# Minibinder variants against a putative glyoxalase/bleomycin resistance protein

The target is a bacterial putative glyoxalase/bleomycin resistance protein.

Target sequence: MILDHVGITVSNYERSQKFYCLILEPLGITLIKEQNQWAGFGKQGKAEFWFGEGKRSDYFSHITFVAENEKAVEQFYTIALQQGATCNGEPKYRTHYYPNYYGAFIIDPDGHYIGAIMHTHMAP

Starting binder, the first reference: SLEIEFGPLPNDASPEDLARQRRALRLMERLLRQFRAGRLTADQVRARVRRRFPGFKEAEGFLDDQLKMLQALQ

The predicted pose of the binder on its target:
């Protein structure tokens, strides 16, 4: 990741906190800190993914989390759909992007593009 | 640390689109460091990104969210 941490704006803080708590749990990513109505998610006490309520813009983020295994990618995707996300790519191996990966992609309640991928060490 | 990959990973992203996004992210990283250090205002950061990447609305929106986050975390 080029940036130390990344933030997005959401339209409903409580809704997004529930959504992200649930979909990120299979990736080992949890709520670490809240500050000034921003929620920070991460691992090992380090909050690297943040969101807060704000004026919606004409852009949508493209944020992808690294998963440890295929099951984590699948759980991320299944839970996201159960929580009302829109499918933007079912879990599968993908070879057109280098390095190759196993990944799934969803659109969150605010239109942000969110993914989970596991990098593979084997090329097809 | 948390492994987050920012950027489009869609099936149809072109190498040119990815390169443009990476260049924009590298510029933003440098400018946001200067913003955190108090050397640039938020408006100055926006103006420099807009000048270097005119019409790149996704970059402008992403930058705006980063500035809002950093202001809340100070």
């Amino acid at each position: 990741m080029i940036l130390d941490h990344v933030g997005i704006t959401v339209s409903n803080y409580e809704r997004s906190q529930k959504f992200y708590c649930l979909i990120l749990e299979p990736l080992g990513i949890t709520l670490i800190k809240e500050q000034n109505q921003w929620a920070g998610f991460g691992k090992q006490g380090k909050a690297e993914f943040w969101f807060g309520e704000g004026k919606r813009s004409d852009y949508f983020s493209h944020i992808t989390f690294v998963a440890e295994n295929e099951k984590a990618v699948e759980q991320f995707y299944t839970i996201a759909l159960q929580q009302g996300a829109t499918c933007n790519g079912e879990p599968k191996y993908r070879t057109h992007y280098y390095p190759n990966y196993y990944g799934a992609f969803i659109i969150d309640p605010d239109g942000h593009y969110i993914g989970a991928i596991m990098h593979t060490h084997m090329a097809p | 640390s948390l492994e987050i990959e920012f950027g489009p990973l869609p099936n149809d992203a072109s190498p040119e689109d990815l390169a443009r996004q990476r260049r924009a992210l590298r510029l933003m990283e440098r400018l946001l460091r200067q913003f955190r250090a108090g050397r640039l205002t938020a408006d100055q950061v926006r103006a420099r990104v807009r000048r270097r990447f005119p019409g790149f609305k996704e970059a402008e929106g992403f930058l705006d969210d980063q500035l809002k986050m950093l202001q809340a975390l100070q």

All structures and binding outcomes here are computed predictions, and none comes from an assay.

## Candidate 1: L2->E, L9->I, A72->S

Together, L2->E, L9->I and A72->S are expected to hurt, and the reference stays. Binder loop residue L2 rests against target E48 and F49, whereas glutamate only grazes target M1 and E48. I9 reaches target H62 and S72 adds a hydrogen bond to target W38. Trading nonpolar packing for a carboxylate near another carboxylate may outweigh both gains.

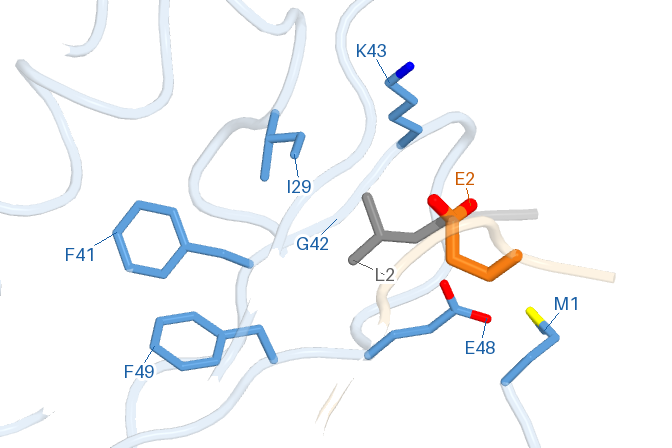
L2->E, with the old side chain gray, the new one orange, and target residues including E48 and F49 blue. Here and below, any dashes link polar atoms that lie close in one sampled model; the text goes by what most predictions agree on, which may be fewer bonds.

## Candidate 2: F62->Y, L73->Y

The helix 3 replacements F62->Y and L73->Y are expected to hurt. Y62 keeps target V6 but exchanges target L3 and Y59 for F60. Y73 still meets target Q35 and W50, though its backbone hydrogen bond to Q35 is gone. Binder D65 also loses hydrogen bonds, suggesting that the tyrosines unsettle the helix.

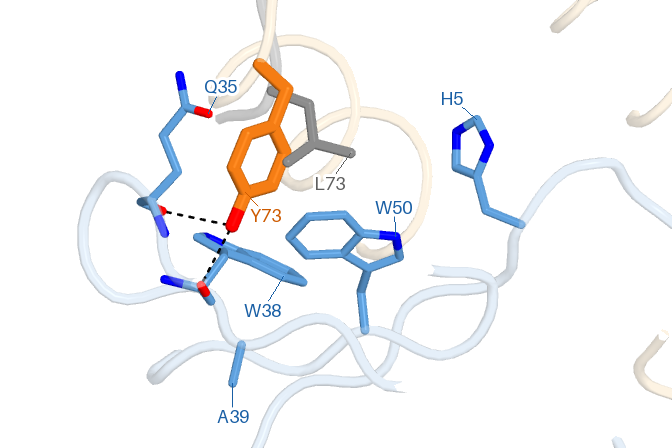
L73->Y beside target Q35, W38 and W50.

## Candidate 3: R22->I, F62->M, Q66->E, M69->H

Combining R22->I, F62->M, Q66->E and M69->H is expected to hurt greatly. The binder cannot be placed reliably, so its new contacts are unknown. In the reference, Q66 hydrogen-bonds to the backbone of target G7, and M69 lies among target H5, V6, G7, W38 and W50. A charge and a polar ring may suit this patch poorly, but neither is tested alone.

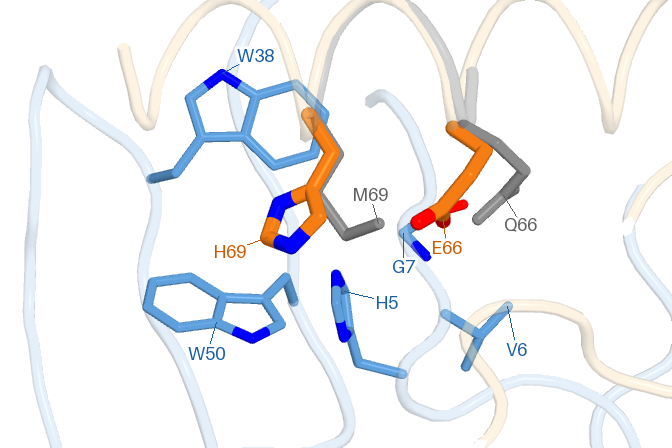
M69->H and Q66->E, overlaid on the reference pose, near target G7, W38 and W50.

## Candidate 4: L9->N, L25->I, R36->N, M69->I

L9->N, L25->I, R36->N and M69->I are expected to hurt badly as a set. In binder helix 1, N36 drops the salt bridge to target D4 and I25 leaves target I2. In helix 3, I69 keeps target G7, W38 and W50 but misses H5 and V6, perhaps because isoleucine is shorter and less flexible than methionine.

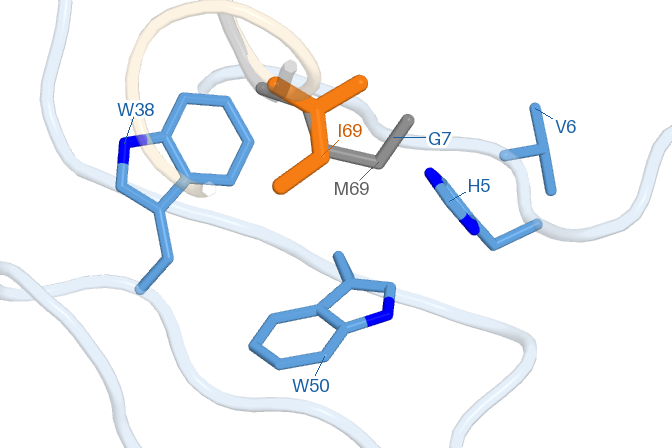
M69->I among target H5, V6, W38 and W50.

## Candidate 5: L2->G, P8->Q, L73->P

Introducing L2->G, P8->Q and L73->P is expected to hurt severely. Without a side chain, binder position 2 loses target E48 and F49. P73 gives up target Q35 and W50, and proline may also distort the end of helix 3. Q8 makes only faint contacts, which seem poor compensation for leucine packing lost at both ends of the binder.

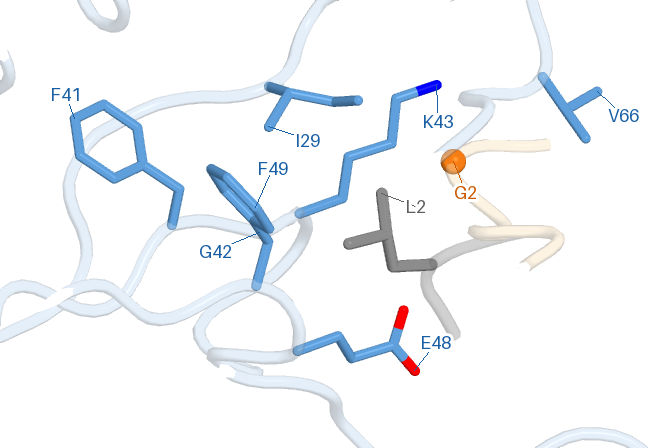
L2->G near target E48, F49 and V66.

## Candidate 6: Q21->E, D65->V

The pair Q21->E and D65->V is expected to help, and this candidate becomes the reference. In helix 1, Q21 has no steady partner, while E21 lies against target F60 and hydrogen-bonds to target S61. V65 keeps contact with target I8 and T9 but forfeits aspartate's hydrogen bonds. Valine may be cheaper to bury there, although the two effects cannot be separated. Binder strand residues F6 and G7 also gain contacts.

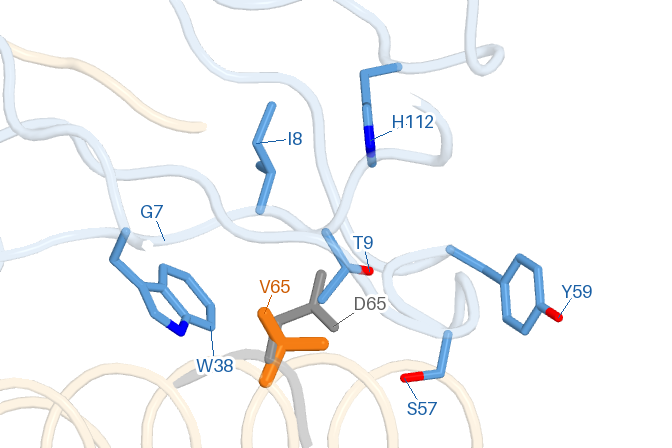
D65->V facing target I8, T9 and Y59.

## Candidate 7: I4->A, F6->V, P8->F

I4->A, F6->V and P8->F are jointly expected to help, and all three enter the reference. On the binder strand, A4 keeps target F65 but releases target V6. The valine at position 6 holds target V6 and I63, swapping target L3 for M1. Loop residue F8 loses proline's contact with target Y97, while binder L9 gains a backbone hydrogen bond to target H62. Smaller side chains may let the strand settle better.

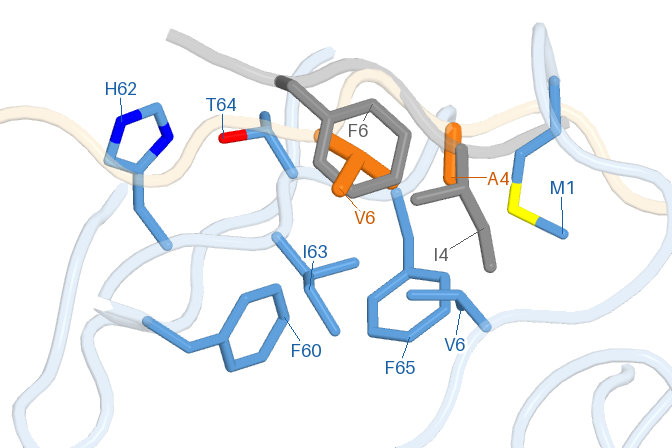
F6->V and I4->A beside target M1, V6, I63 and F65.

## Candidate 8: E5->S, L25->A

E5->S with L25->A is expected to hurt, so neither is kept. Strand position 5 retains its backbone pairing with target T64. The visible losses are in helix 1: A25 meets target M1 instead of I2, and binder R26, R33 and R36 lose target I2, D4 and H5, respectively. Leucine's bulk may help seat this helix.

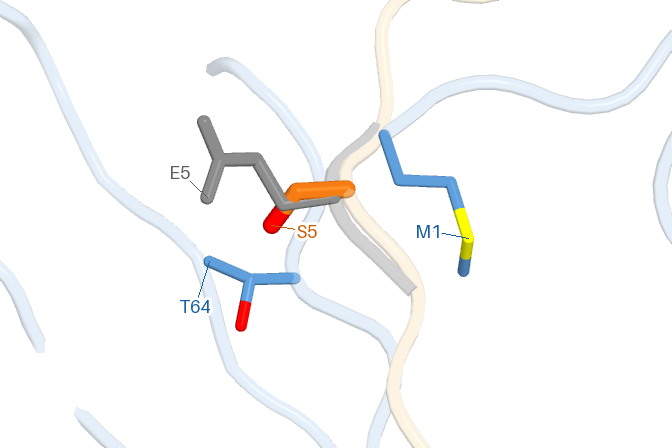
E5->S with target M1 and T64.

## Candidate 9: G7->E, M69->F, L73->V

The set G7->E, M69->F and L73->V is expected to hurt. All three positions keep their partners, and V73 adds target W38, so local contacts do not explain the result. Elsewhere the changes are mixed: binder F8 gains backbone pairing with target F60, while binder V6 loses target M1 and I63.

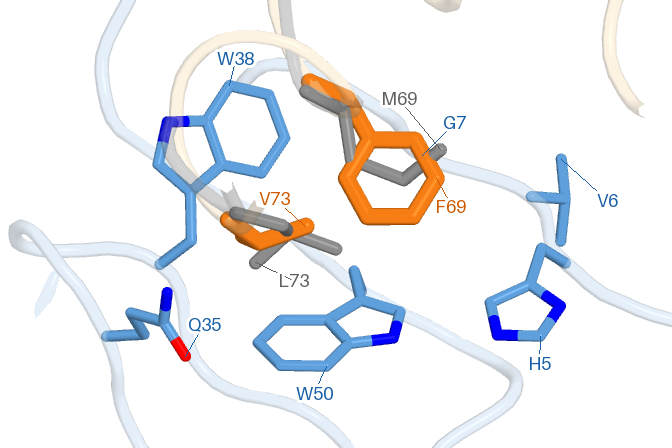
M69->F and L73->V beside target Q35, W38 and W50.

## Candidate 10: L9->I, L32->V, R33->Q

L9->I, L32->V and R33->Q are expected to make little difference, and the reference stands. Position 9 bonds to target H62 through its backbone, which isoleucine preserves. V32 loses only a glancing contact with target L3. Q33 lacks arginine's salt bridge to target D4, which appears dispensable in this combination.

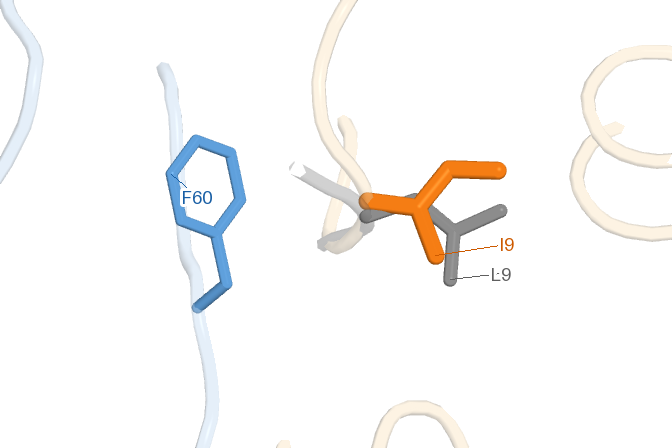
L9->I near target F60.

## Candidate 11: E5->Q, G7->S

No clear change is expected from E5->Q and G7->S, and neither is carried forward. These strand positions keep their backbone hydrogen bonds with target T64 and H62, and serine adds packing against H62. Strand pairing uses main-chain atoms, which probably explains the tolerance.

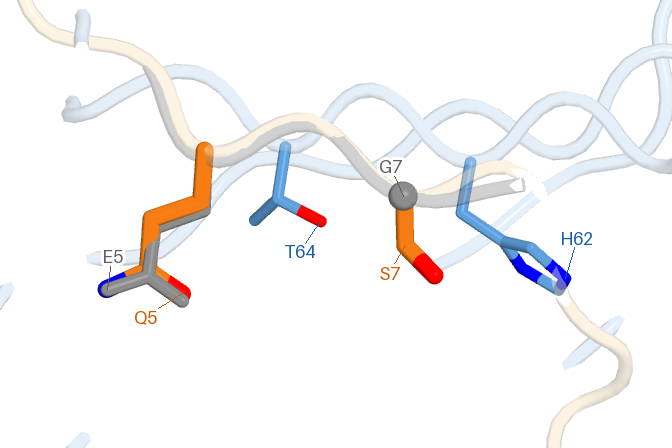
E5->Q and G7->S opposite target T64 and H62.

## Candidate 12: S1->H, G7->V, M28->W, E29->L

Together, S1->H, G7->V, M28->W and E29->L are expected to hurt greatly. L29 removes a negative charge near target D4, and V7 stays paired with target H62, but H1 and W28 find no firm partner. Binder V6, L9 and L25 lose their contacts with target I63, H62 and I2, respectively. The added bulk may disturb both the strand and helix 1, with no single cause identifiable.

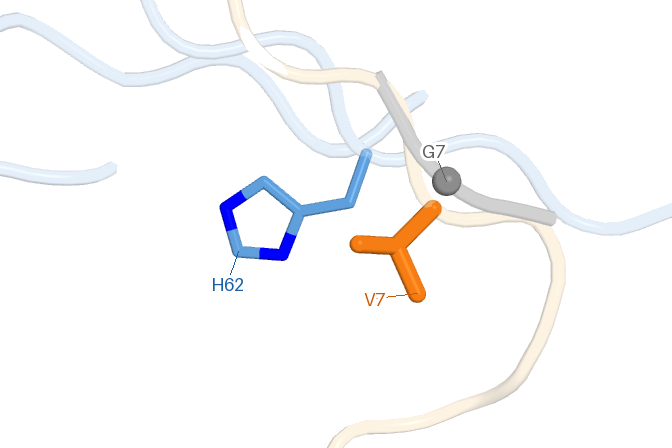
G7->V beside target H62.

## Candidate 13: L9->A, A72->I

L9->A and A72->I are expected to be roughly neutral, leaving the reference unchanged. A9 keeps the backbone hydrogen bond to target H62, again suggesting that this side chain matters little. In helix 3, I72 retains target W38 and adds packing with target N36, without evident benefit.

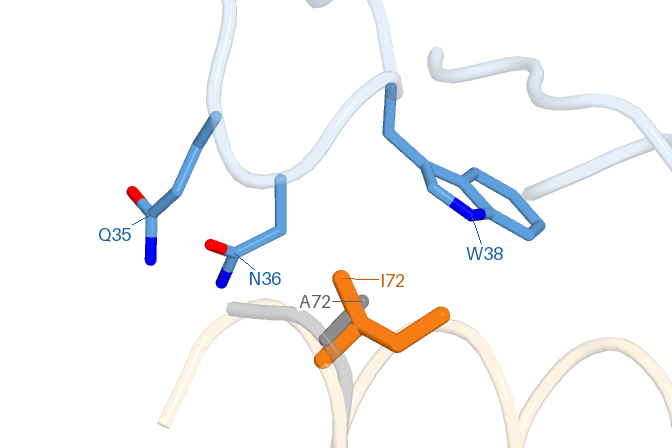
A72->I near target Q35, N36 and W38.

## Candidate 14: E3->I, V6->M, L9->I, L70->N

The combination of E3->I, V6->M, L9->I and L70->N is expected to help and becomes the reference. Where E3 pairs with the backbone of target V66, I3 nestles against target M1, I63 and F65, and binder L2 takes over the pairing. M6 keeps target M1 and I63, while N70 turns packing with target H5 into a hydrogen bond. Better coverage of the nonpolar patch plausibly contributes, though no replacement is isolated.

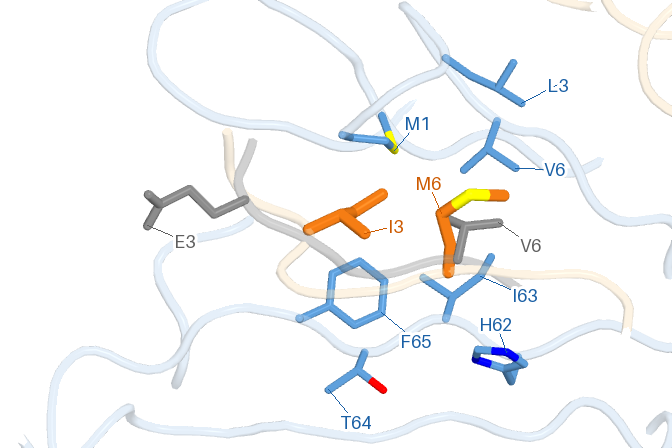
E3->I and V6->M against target M1, I63 and F65.

## Candidate 15: F8->Y, F62->L

F8->Y with F62->L is expected to hurt badly. Position 8 only skims target F60, S61 and H62 with either ring. In helix 3, F62 covers target L3 and V6, whereas leucine holds no lasting contact, making it the likelier cause. Binder N70 and Q74 also lose hydrogen bonds to target H5 and Q35.

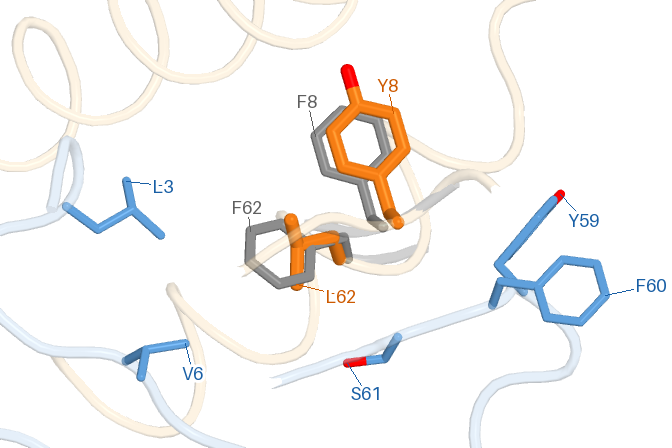
F8->Y and F62->L with target L3, V6 and F60.

## Candidate 16: I3->T, P10->A, N70->S

I3->T, P10->A and N70->S are expected to hurt as a group. Each smaller side chain gives something up: T3 loses target I63, A10 scarcely reaches target F60, and S70 lacks the hydrogen bond to target H5. These losses may add up.

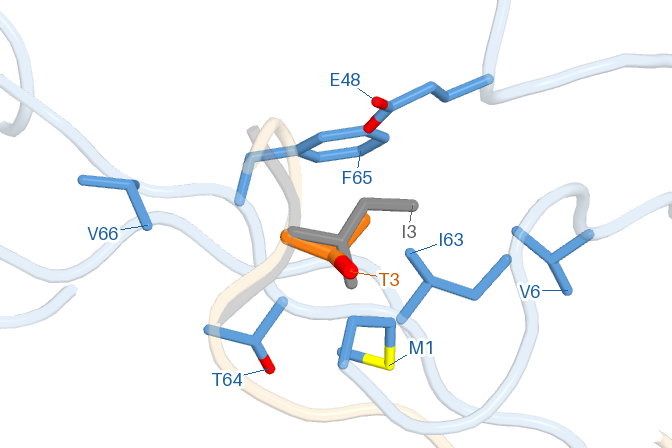
I3->T near target M1, I63 and F65.

## Candidate 17: L2->F, L25->Y, K68->L

Introducing L2->F, L25->Y and K68->L is expected to hurt severely. The binder shifts on the target. F2 loses leucine's backbone hydrogen bonds with target E48 and V66, Y25 only brushes target I2 and L3, and L68 cannot make lysine's hydrogen bond to the backbone of target E53. The rings may be too bulky for sites that fit leucine.

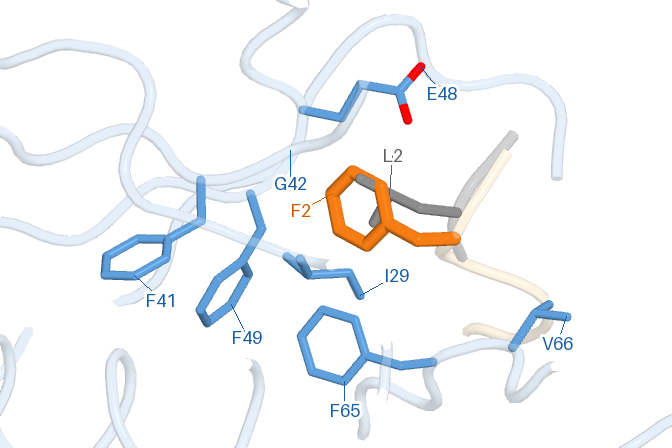
L2->F among target I29, E48, F65 and V66.

## Candidate 18: A4->W, E29->K

A4->W and E29->K are expected to change little, and neither is adopted. W4 keeps its backbone pairing with target T64 and extends its packing from target I117 to H119. K29 exchanges contacts with target L3 and D4 for a hydrogen bond to the backbone of target I2, while binder R33 and R36 gain salt bridges to D4. Gains and losses may cancel.

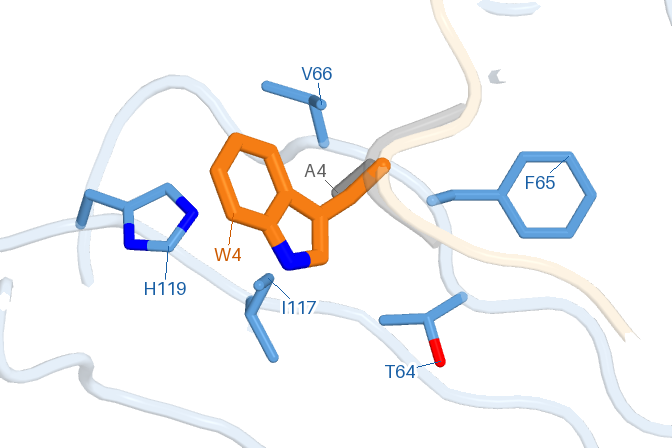
A4->W beside target T64, I117 and H119.

## What the predictions favor

The best design is candidate 14, which is predicted to bind far better than the start. It carries E3->I, I4->A, F6->M, P8->F, L9->I, Q21->E, D65->V and L70->N.

Final sequence: SLIAEMGFIPNDASPEDLARERRALRLMERLLRQFRAGRLTADQVRARVRRRFPGFKEAEGFLDVQLKMNQALQ

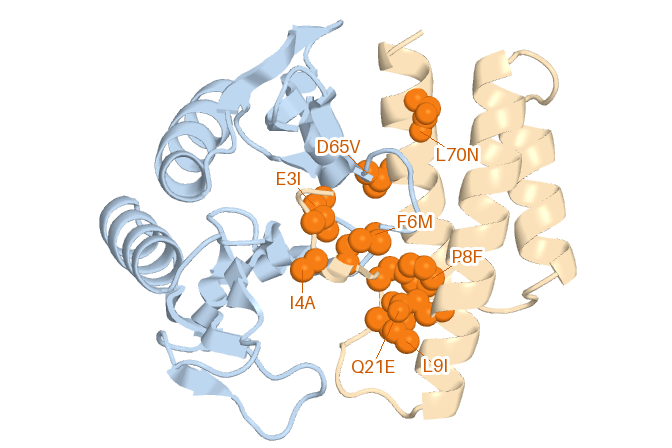
The final complex, with the target pale blue, the binder pale orange, and side chains that differ from the start as orange spheres.

Because every candidate combines replacements, preferences at single positions are inferences. The predictions favor a binder strand and adjoining loop paired with the backbone of target H62, T64 and V66. Leucine suits binder position 2, and nonpolar residues at 3 and 6 cover target M1 and I63. Binder positions 4, 5 and 9 bond through the backbone and appear more tolerant.

In binder helix 3, the favored set is F62 over target L3 and V6, V65 against target I8 and T9, and flexible M69 beside target W38 and W50, with L73 also reaching W50. Polar binder residues Q66, K68 and N70 supply hydrogen bonds. In helix 1, L25 covers target I2 and L3, while extra salt bridges to target D4 bring no clear predicted gain.

The predictions disfavor candidates that put glutamate, glycine or phenylalanine at binder position 2, or that replace binder L25, F62, M69 or L73, even with other nonpolar residues. At those sites, shape appears to matter as well as hydrophobicity.